# Side-chain replacements in a nanobody against an ATP-binding protein

The site on this ATP-binding protein mixes two kinds of chemistry. Its strands and loops place leucines, phenylalanines and a histidine among charged side chains, so a binder must cover nonpolar surface while leaving polar groups with either a partner or access to water. All structures and outcomes here are computed, and changes in binding are predictions rather than measurements.

Target sequence: MEPSRATTRRHLSTSPFKPRVPEPVKTFEEGDRVSHDKEGLGRITAVEGTHAVVVDLGGGRLLRVVSPFDKLHLL

Starting nanobody (VHH) sequence: QLQLVESGGGLVQAGGSMRLSCAASGSISDYRMGWHRQAPGKQRELVAAIVGDKTVYDDSVKGRFTISRDNTKNTVYLQMNSLKVEDTAVYYCARVDRYPGYKRYWGQGTQVTVSS

A model of the two together, with the target as the first chain:
Amino acid sequence: MEPSRATTRRHLSTSPFKPRVPEPVKTFEEGDRVSHDKEGLGRITAVEGTHAVVVDLGGGRLLRVVSPFDKLHLL
Amino acid sequence: QLQLVESGGGLVQAGGSMRLSCAASGSISDYRMGWHRQAPGKQRELVAAIVGDKTVYDDSVKGRFTISRDNTKNTVYLQMNSLKVEDTAVYYCARVDRYPGYKRYWGQGTQVTVSS
């Protein structure tokens, strides 16, 4: 079995009129505004290679988020 | 080509209210939508955004501003209450497209001026 491509393995509900496309991956950069699913609005203040970012949530609160970044959304 | 057109800006006294609208020439329902603002001499900064079913707000506007959308009209709104002089800025609507790569579309902006 080849599950490496989910085309023939469409497990997500899709409209019959909407083509399936891969989710793009974007590297975060310092200064990016982001939404964290739990913590809300933040700003990237540091990028540690490809494995982690530091999010400034305001009020002196910093949150280090480790890859994968599925709870962190670029705005 | 997608167009975003803001309206509803103008002059308002401090403590007042104003509603901004952003009409899109295409669908908004599957996209992150947001309002940003740029005050004189400052960088453009996020004010509020809709991410899926969630809304997020900059701390400076939380409790005073409300972002909403009407997907059937392809329109995003920003209700601004308890306005302060420091809310004076050009307000921009944005749509984030994640396909084929990240791209952000901007409106032309609408001026909001809050006077004492």

Numbering runs sequentially along each chain and follows no antibody scheme. Each trial alters the working design, the best-ranked nanobody so far, and is compared with it. Replacements carry forward only if the variant ranks better.

## Trial 1: Asp58 to Ala

Replacing Asp58 with Ala in the binder's CDR2 makes the design rank worse. Asp58 forms a salt bridge with target Arg33, which a methyl group cannot do. The variant has no reliably predicted pose, so loss of the charge pair is a likely but inferred cause.

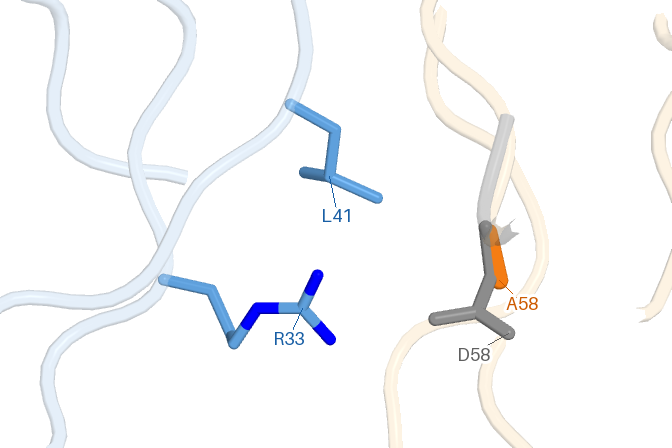
Asp58 to Ala is overlaid on the earlier pose, with the old side chain gray, the new one orange and target Arg33 and Leu41 blue. In every panel, a dashed line is a polar contact in that particular model; the text counts only contacts that most of the models share.

## Trial 2: Lys54 to Ile and Arg98 to Pro

Together, Lys54 to Ile in CDR2 and Arg98 to Pro in CDR3 rank worse. Lys54 donates a hydrogen bond to the backbone of target Asp37, while Arg98 pairs with target Glu23 and rests against Pro24. Neither new side chain can make those polar contacts. The variant's placement is uncertain, and the two effects cannot be separated here.

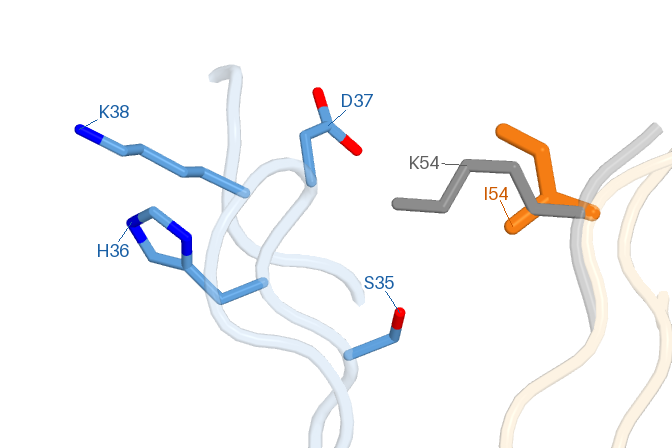
Lys54 to Ile is overlaid on the earlier pose near target Ser35, His36, Asp37 and Lys38.

## Trial 3: Lys54 to Glu

Lys54 to Glu ranks worse. A carboxylate cannot donate lysine's hydrogen bond to the backbone of target Asp37, and it may be repelled by that residue's acidic side chain. No dependable pose is available to check this.

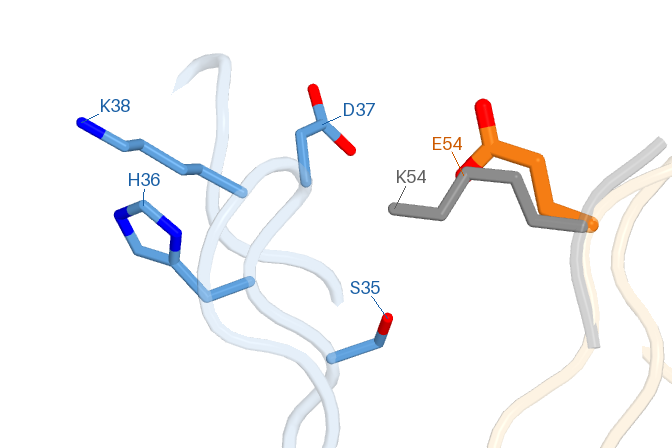
Lys54 to Glu is set on the earlier pose beside target Ser35 through Lys38.

## Trial 4: Lys54 to Asn

With Lys54 to Asn, the design also ranks worse. Asparagine can donate a hydrogen bond, but it is neutral and may be too short to reach the backbone of target Asp37. Its own contacts remain unresolved.

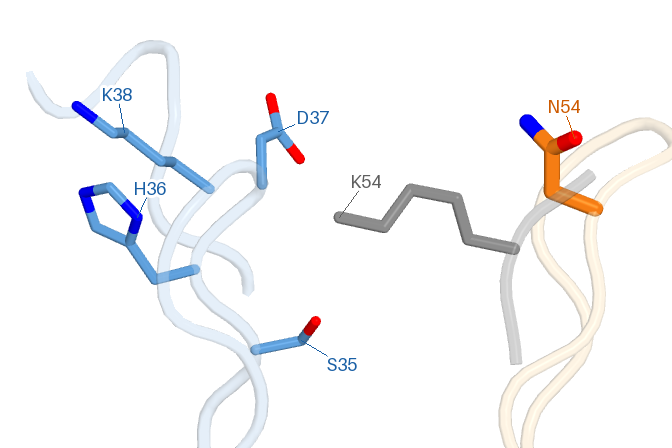
Lys54 to Asn appears with target Ser35, His36, Asp37 and Lys38.

## Trial 5: Lys54 to Tyr

The variant carrying Lys54 to Tyr ranks worse. Tyrosine offers length and a hydroxyl donor, but its rigid ring may be unable to approach target Asp37 as flexible lysine does. The prediction settles on no clear arrangement.

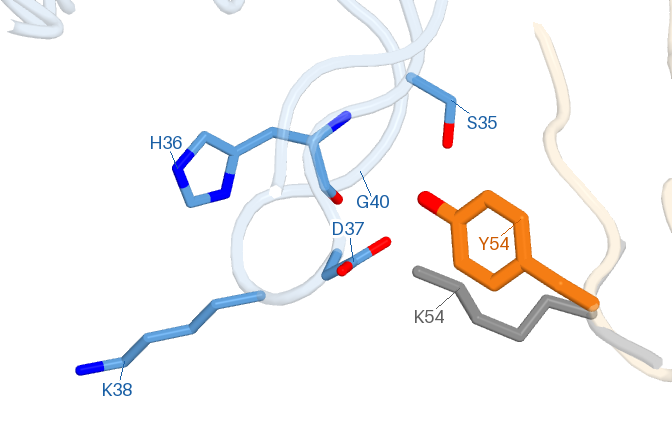
Lys54 to Tyr is overlaid on the earlier pose near target Ser35 through Lys38 and Gly40.

## Trial 6: Tyr99 to Trp

In CDR3, Tyr99 to Trp ranks worse. Tyr99 lies against target Val21, and the larger indole may fit that spot poorly. With the new pose uncertain, the contacts give no firm explanation.

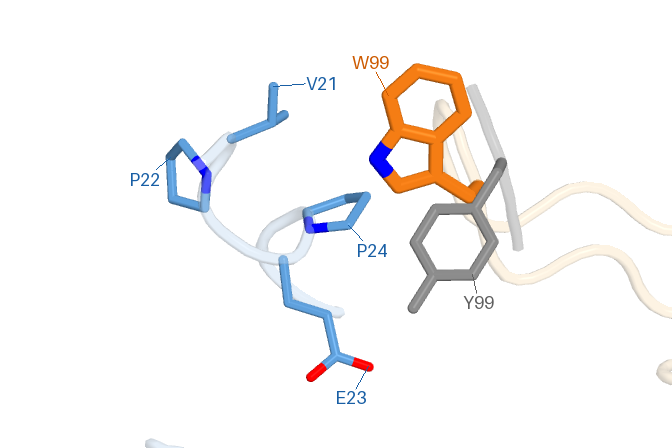
Tyr99 to Trp is shown beside target Val21, Pro22, Glu23 and Pro24.

## Trial 7: Lys54 to Ile

On its own, Lys54 to Ile ranks worse. A hydrocarbon side chain cannot hydrogen-bond to target Asp37, and the complex is again poorly defined. This replacement is therefore unfavorable even without the Pro98 of trial 2, whose separate effect remains unknown.

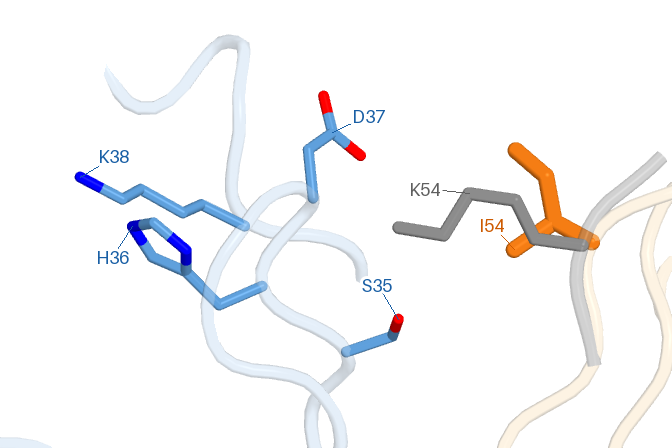
Lys54 to Ile is placed on the earlier pose with target Ser35 through Lys38.

## Trial 8: Tyr102 to Met

Tyr102 to Met in CDR3 ranks far better and enters the working design. Tyr102 sits against target Lys26 and Leu74, whereas Met102 only grazes Thr27 in a shifted pose. So slight a contact does not explain so large a gain. One possibility is that exchanging a bulky ring for a flexible chain lets the rest of the nanobody seat more favorably.

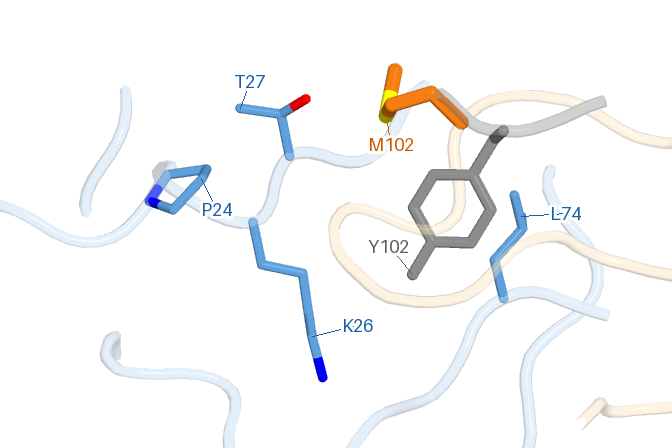
Tyr102 to Met is shown with target Pro24, Lys26, Thr27 and Leu74.

## Trial 9: Ala49 to Val and Lys54 to His

The CDR2 pair Ala49 to Val and Lys54 to His ranks far worse than the new working design. Ala49 touches target Leu75, where a branched side chain could crowd, and histidine may not preserve lysine's bond to the target Asp37 backbone. No trustworthy pose emerges, and either replacement could be responsible.

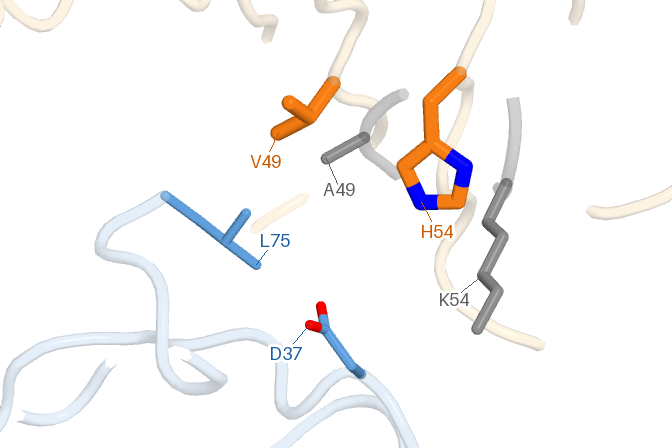
Ala49 to Val and Lys54 to His appear with target Asp37 and Leu75.

## Trial 10: Val56 to Ser and Gly101 to Ile

Combining Val56 to Ser in CDR2 with Gly101 to Ile in CDR3 gives a far worse ranking. Val56 covers target Leu41, a nonpolar contact that serine is ill suited to keep. Gly101 has no consistent target contact, but it may allow a loop shape that isoleucine resists. The variant cannot be placed reliably, and neither effect is isolated.

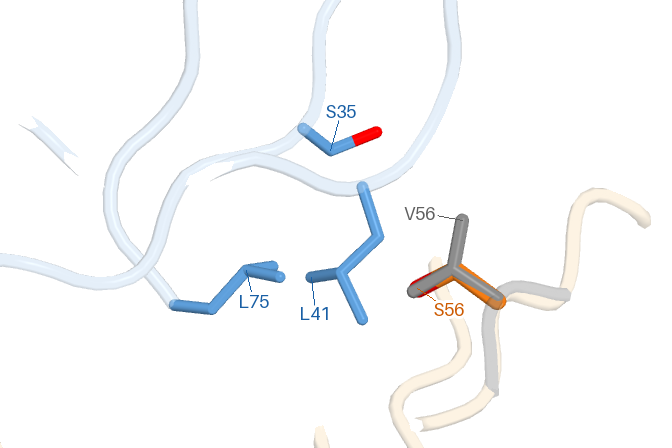
Val56 to Ser is overlaid on the earlier pose near target Ser35, Leu41 and Leu75.

## Trial 11: Lys54 to Tyr

Lys54 to Tyr, now made alongside Met102, ranks far worse. Lysine still bonds to the target Asp37 backbone in the working design, and the tyrosine variant again lacks a well-defined pose. The preference for lysine thus holds in both backgrounds.

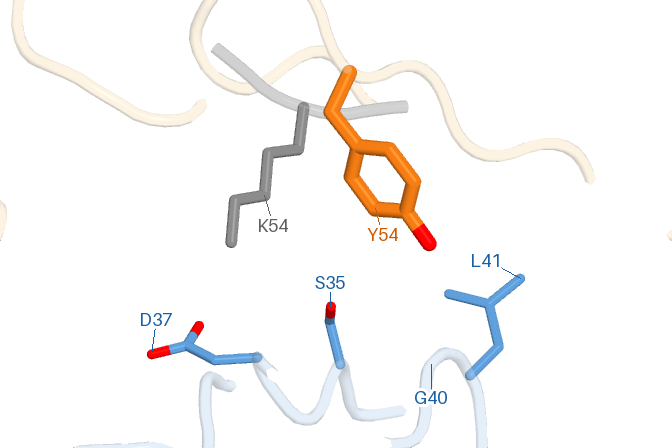
Lys54 to Tyr is shown with target Ser35, Asp37, Gly40 and Leu41.

## Trial 12: Arg32 to Ile and Tyr99 to Asn

With Arg32 to Ile in CDR1 and Tyr99 to Asn in CDR3, the design ranks better, and both carry forward. Arg32 lies against target His73 and Leu74 and hydrogen-bonds to the Leu74 backbone, while Ile32 keeps only the His73 contact. Tyr99, which by now packs against and hydrogen-bonds to target Lys26, gives way to an asparagine with no stable partner.

Meanwhile, binder Met102 gains packing against target Thr27 and Phe28. This may outweigh the lost hydrogen bonds, although the trial alone cannot credit either replacement.

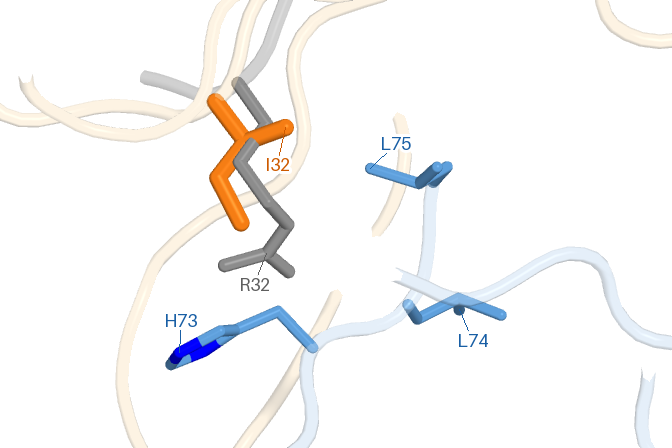
Arg32 to Ile is shown beside target His73, Leu74 and Leu75.

## Trial 13: Tyr57 to Val and Pro100 to Leu

Tyr57 to Val in CDR2, made with Pro100 to Leu in CDR3, ranks worse. Tyr57 only brushes target Leu41, whereas the Val57 backbone hydrogen-bonds to target Arg33. Leu100 gives up proline's contact with target Pro24 and finds no steady substitute.

The pose shifts, moving binder Ile32 from target His73 to Leu75 and bringing binder Val51 against Leu41. Binder Leu46 and Ala49 lose target Leu41 and Leu75, respectively, and binder Lys54 approaches the like-charged target Arg61. Lost packing and repulsion plausibly outweigh the new contacts.

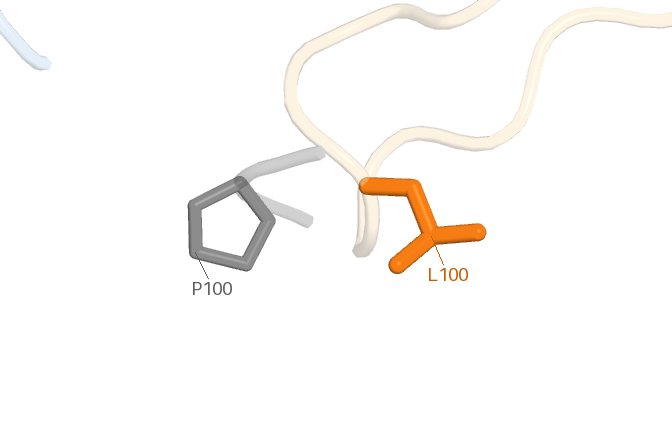
Pro100 to Leu is shown with the old binder laid onto the new pose and no target residue close enough to draw.

## Trial 14: Val51 to Leu and Pro100 to Gly

Val51 to Leu in CDR2 and Pro100 to Gly in CDR3 leave the ranking about the same, and neither is kept. The nanobody adopts a different pose, with residue 51 against target Leu41 instead of His73. Gly100 loses the contact with target Pro24 and makes no other consistently. The similar ranking may conceal offsetting effects.

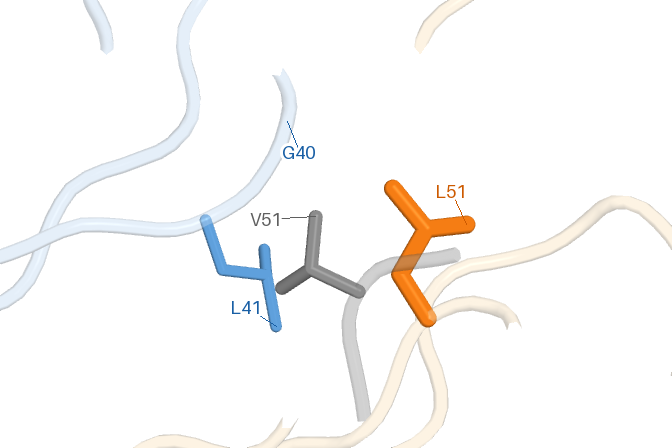
Val51 to Leu appears near target Gly40 and Leu41, with the old binder laid onto the new pose.

## Trial 15: Pro100 to Asp

Pro100 to Asp ranks far worse. Proline rests on target Pro24, which aspartate scarcely reaches. In the shifted pose, binder Leu46 and Val51 lose their packing on target Leu41 and His73, and binder Lys54 loses its bond to Asp37. New contacts from binder Ile32, Tyr57 and Met102 to target Leu75, Arg33 and Arg5, respectively, apparently do not compensate. A carboxylate may be costly to hold against the nonpolar Pro24 ring.

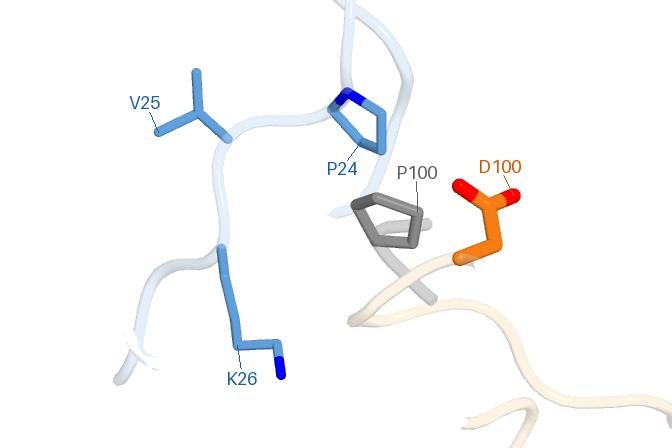
Pro100 to Asp is shown with target Pro24, Val25 and Lys26.

## Trial 16: Pro100 to Leu

Made alone, Pro100 to Leu ranks about level with the working design, which retains proline. Leucine trades packing on target Pro24 for packing on Lys26, so the proline ring appears dispensable. The decline in trial 13 therefore probably comes from Val57, alone or in combination with Leu100.

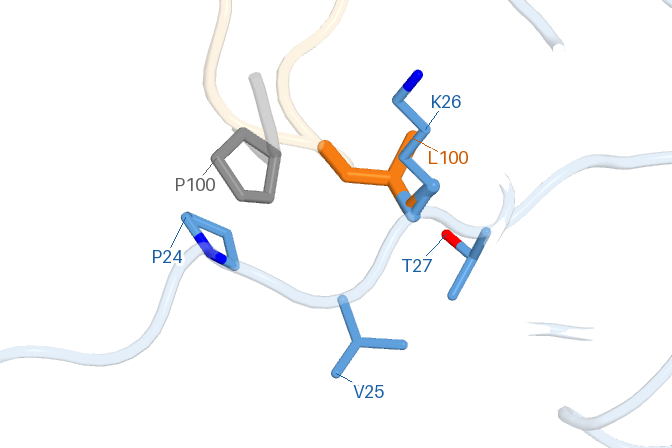
Pro100 to Leu appears beside target Pro24, Val25, Lys26 and Thr27.

## Trial 17: Met102 to Asn

The replacement Met102 to Asn ranks far worse. Methionine spans target Lys26, Thr27 and Phe28. Asparagine keeps Lys26 but turns to target His73, packing against it and hydrogen-bonding to both it and the Leu74 backbone.

As the pose shifts, binder Arg98 gains a salt bridge to target Asp37 and contact with His73, and binder Ile32 reaches Leu75. However, binder Leu46, Val51 and Lys54 lose the same contacts as in trial 15. The added polar interactions seem a poor exchange for that arrangement.

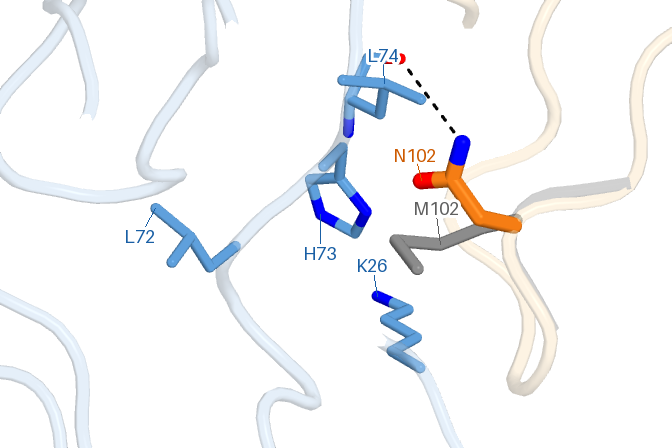
Met102 to Asn is shown with target Lys26, Leu72, His73 and Leu74, with the old binder laid onto the new pose.

## Trial 18: Asn99 to Tyr

Asn99 to Tyr ranks better and is kept. Where asparagine has no lasting contact, the restored tyrosine packs against target Pro68 and Phe69, whose rings suit an aromatic partner. This gain appears to outweigh the loss of contacts from binder Val96 to target Leu75 and from binder Pro100 to target Pro24. The variant differs from the trial 8 design only by Ile32, which points to Arg32 to Ile as the favorable part of trial 12.

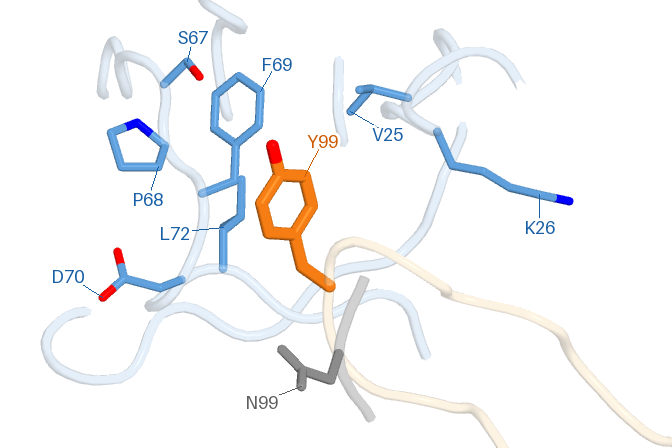
Asn99 to Tyr is shown among target residues including Lys26, Ser67, Pro68, Phe69 and Asp70.

## The design with Arg32 to Ile and Tyr102 to Met

The best design overall is that of trial 18. It ranks far better than the start, differs from it by Arg32 to Ile and Tyr102 to Met, and has a confidently predicted interface.

Final sequence: QLQLVESGGGLVQAGGSMRLSCAASGSISDYIMGWHRQAPGKQRELVAAIVGDKTVYDDSVKGRFTISRDNTKNTVYLQMNSLKVEDTAVYYCARVDRYPGMKRYWGQGTQVTVSS

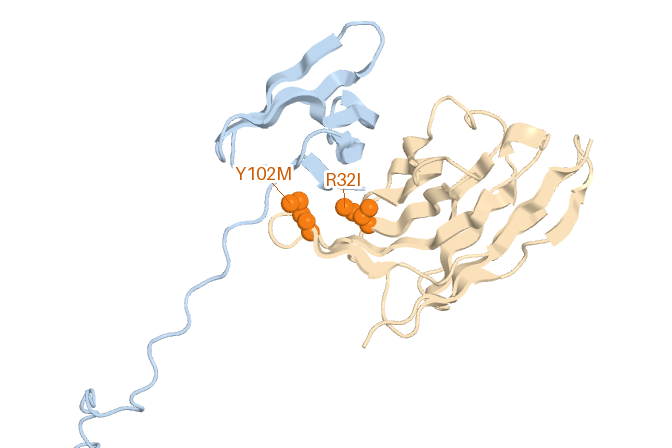
The whole final complex shows the target in pale blue, the binder in pale orange and the side chains that differ from the start as orange spheres.

## What the predictions favor at this site

The predictions favor broad nonpolar packing held in register by a few polar contacts. In CDR3, a flexible, nonpolar Met102 covers target Lys26, Thr27, Phe28 and Leu74, and aromatic Tyr99 meets target Pro68 and Phe69. Aliphatic side chains cover the strands and their edge: binder Ile32 and Val51 on target His73, Val56 on Leu41, Val96 on Leu74, Ala49 on Leu75, and framework Leu46 on Arg33 and Leu75.

Among the polar contacts, the best supported is binder Lys54, a long, positively charged donor to the target Asp37 backbone. Every variant that replaces it ranks worse. An acidic residue at binder position 58 is favored opposite target Arg33. Binder Arg104 packs against target Leu74 and bonds to the Leu75 backbone, though no trial tests it.

The predictions disfavor tyrosine or asparagine at binder position 102, aspartate at 100, where leucine is tolerated, and tryptophan at 99 in the starting background. They also disfavor new hydrogen bonds or salt bridges that come with a shift away from the established contacts with target Leu41, His73 and Asp37.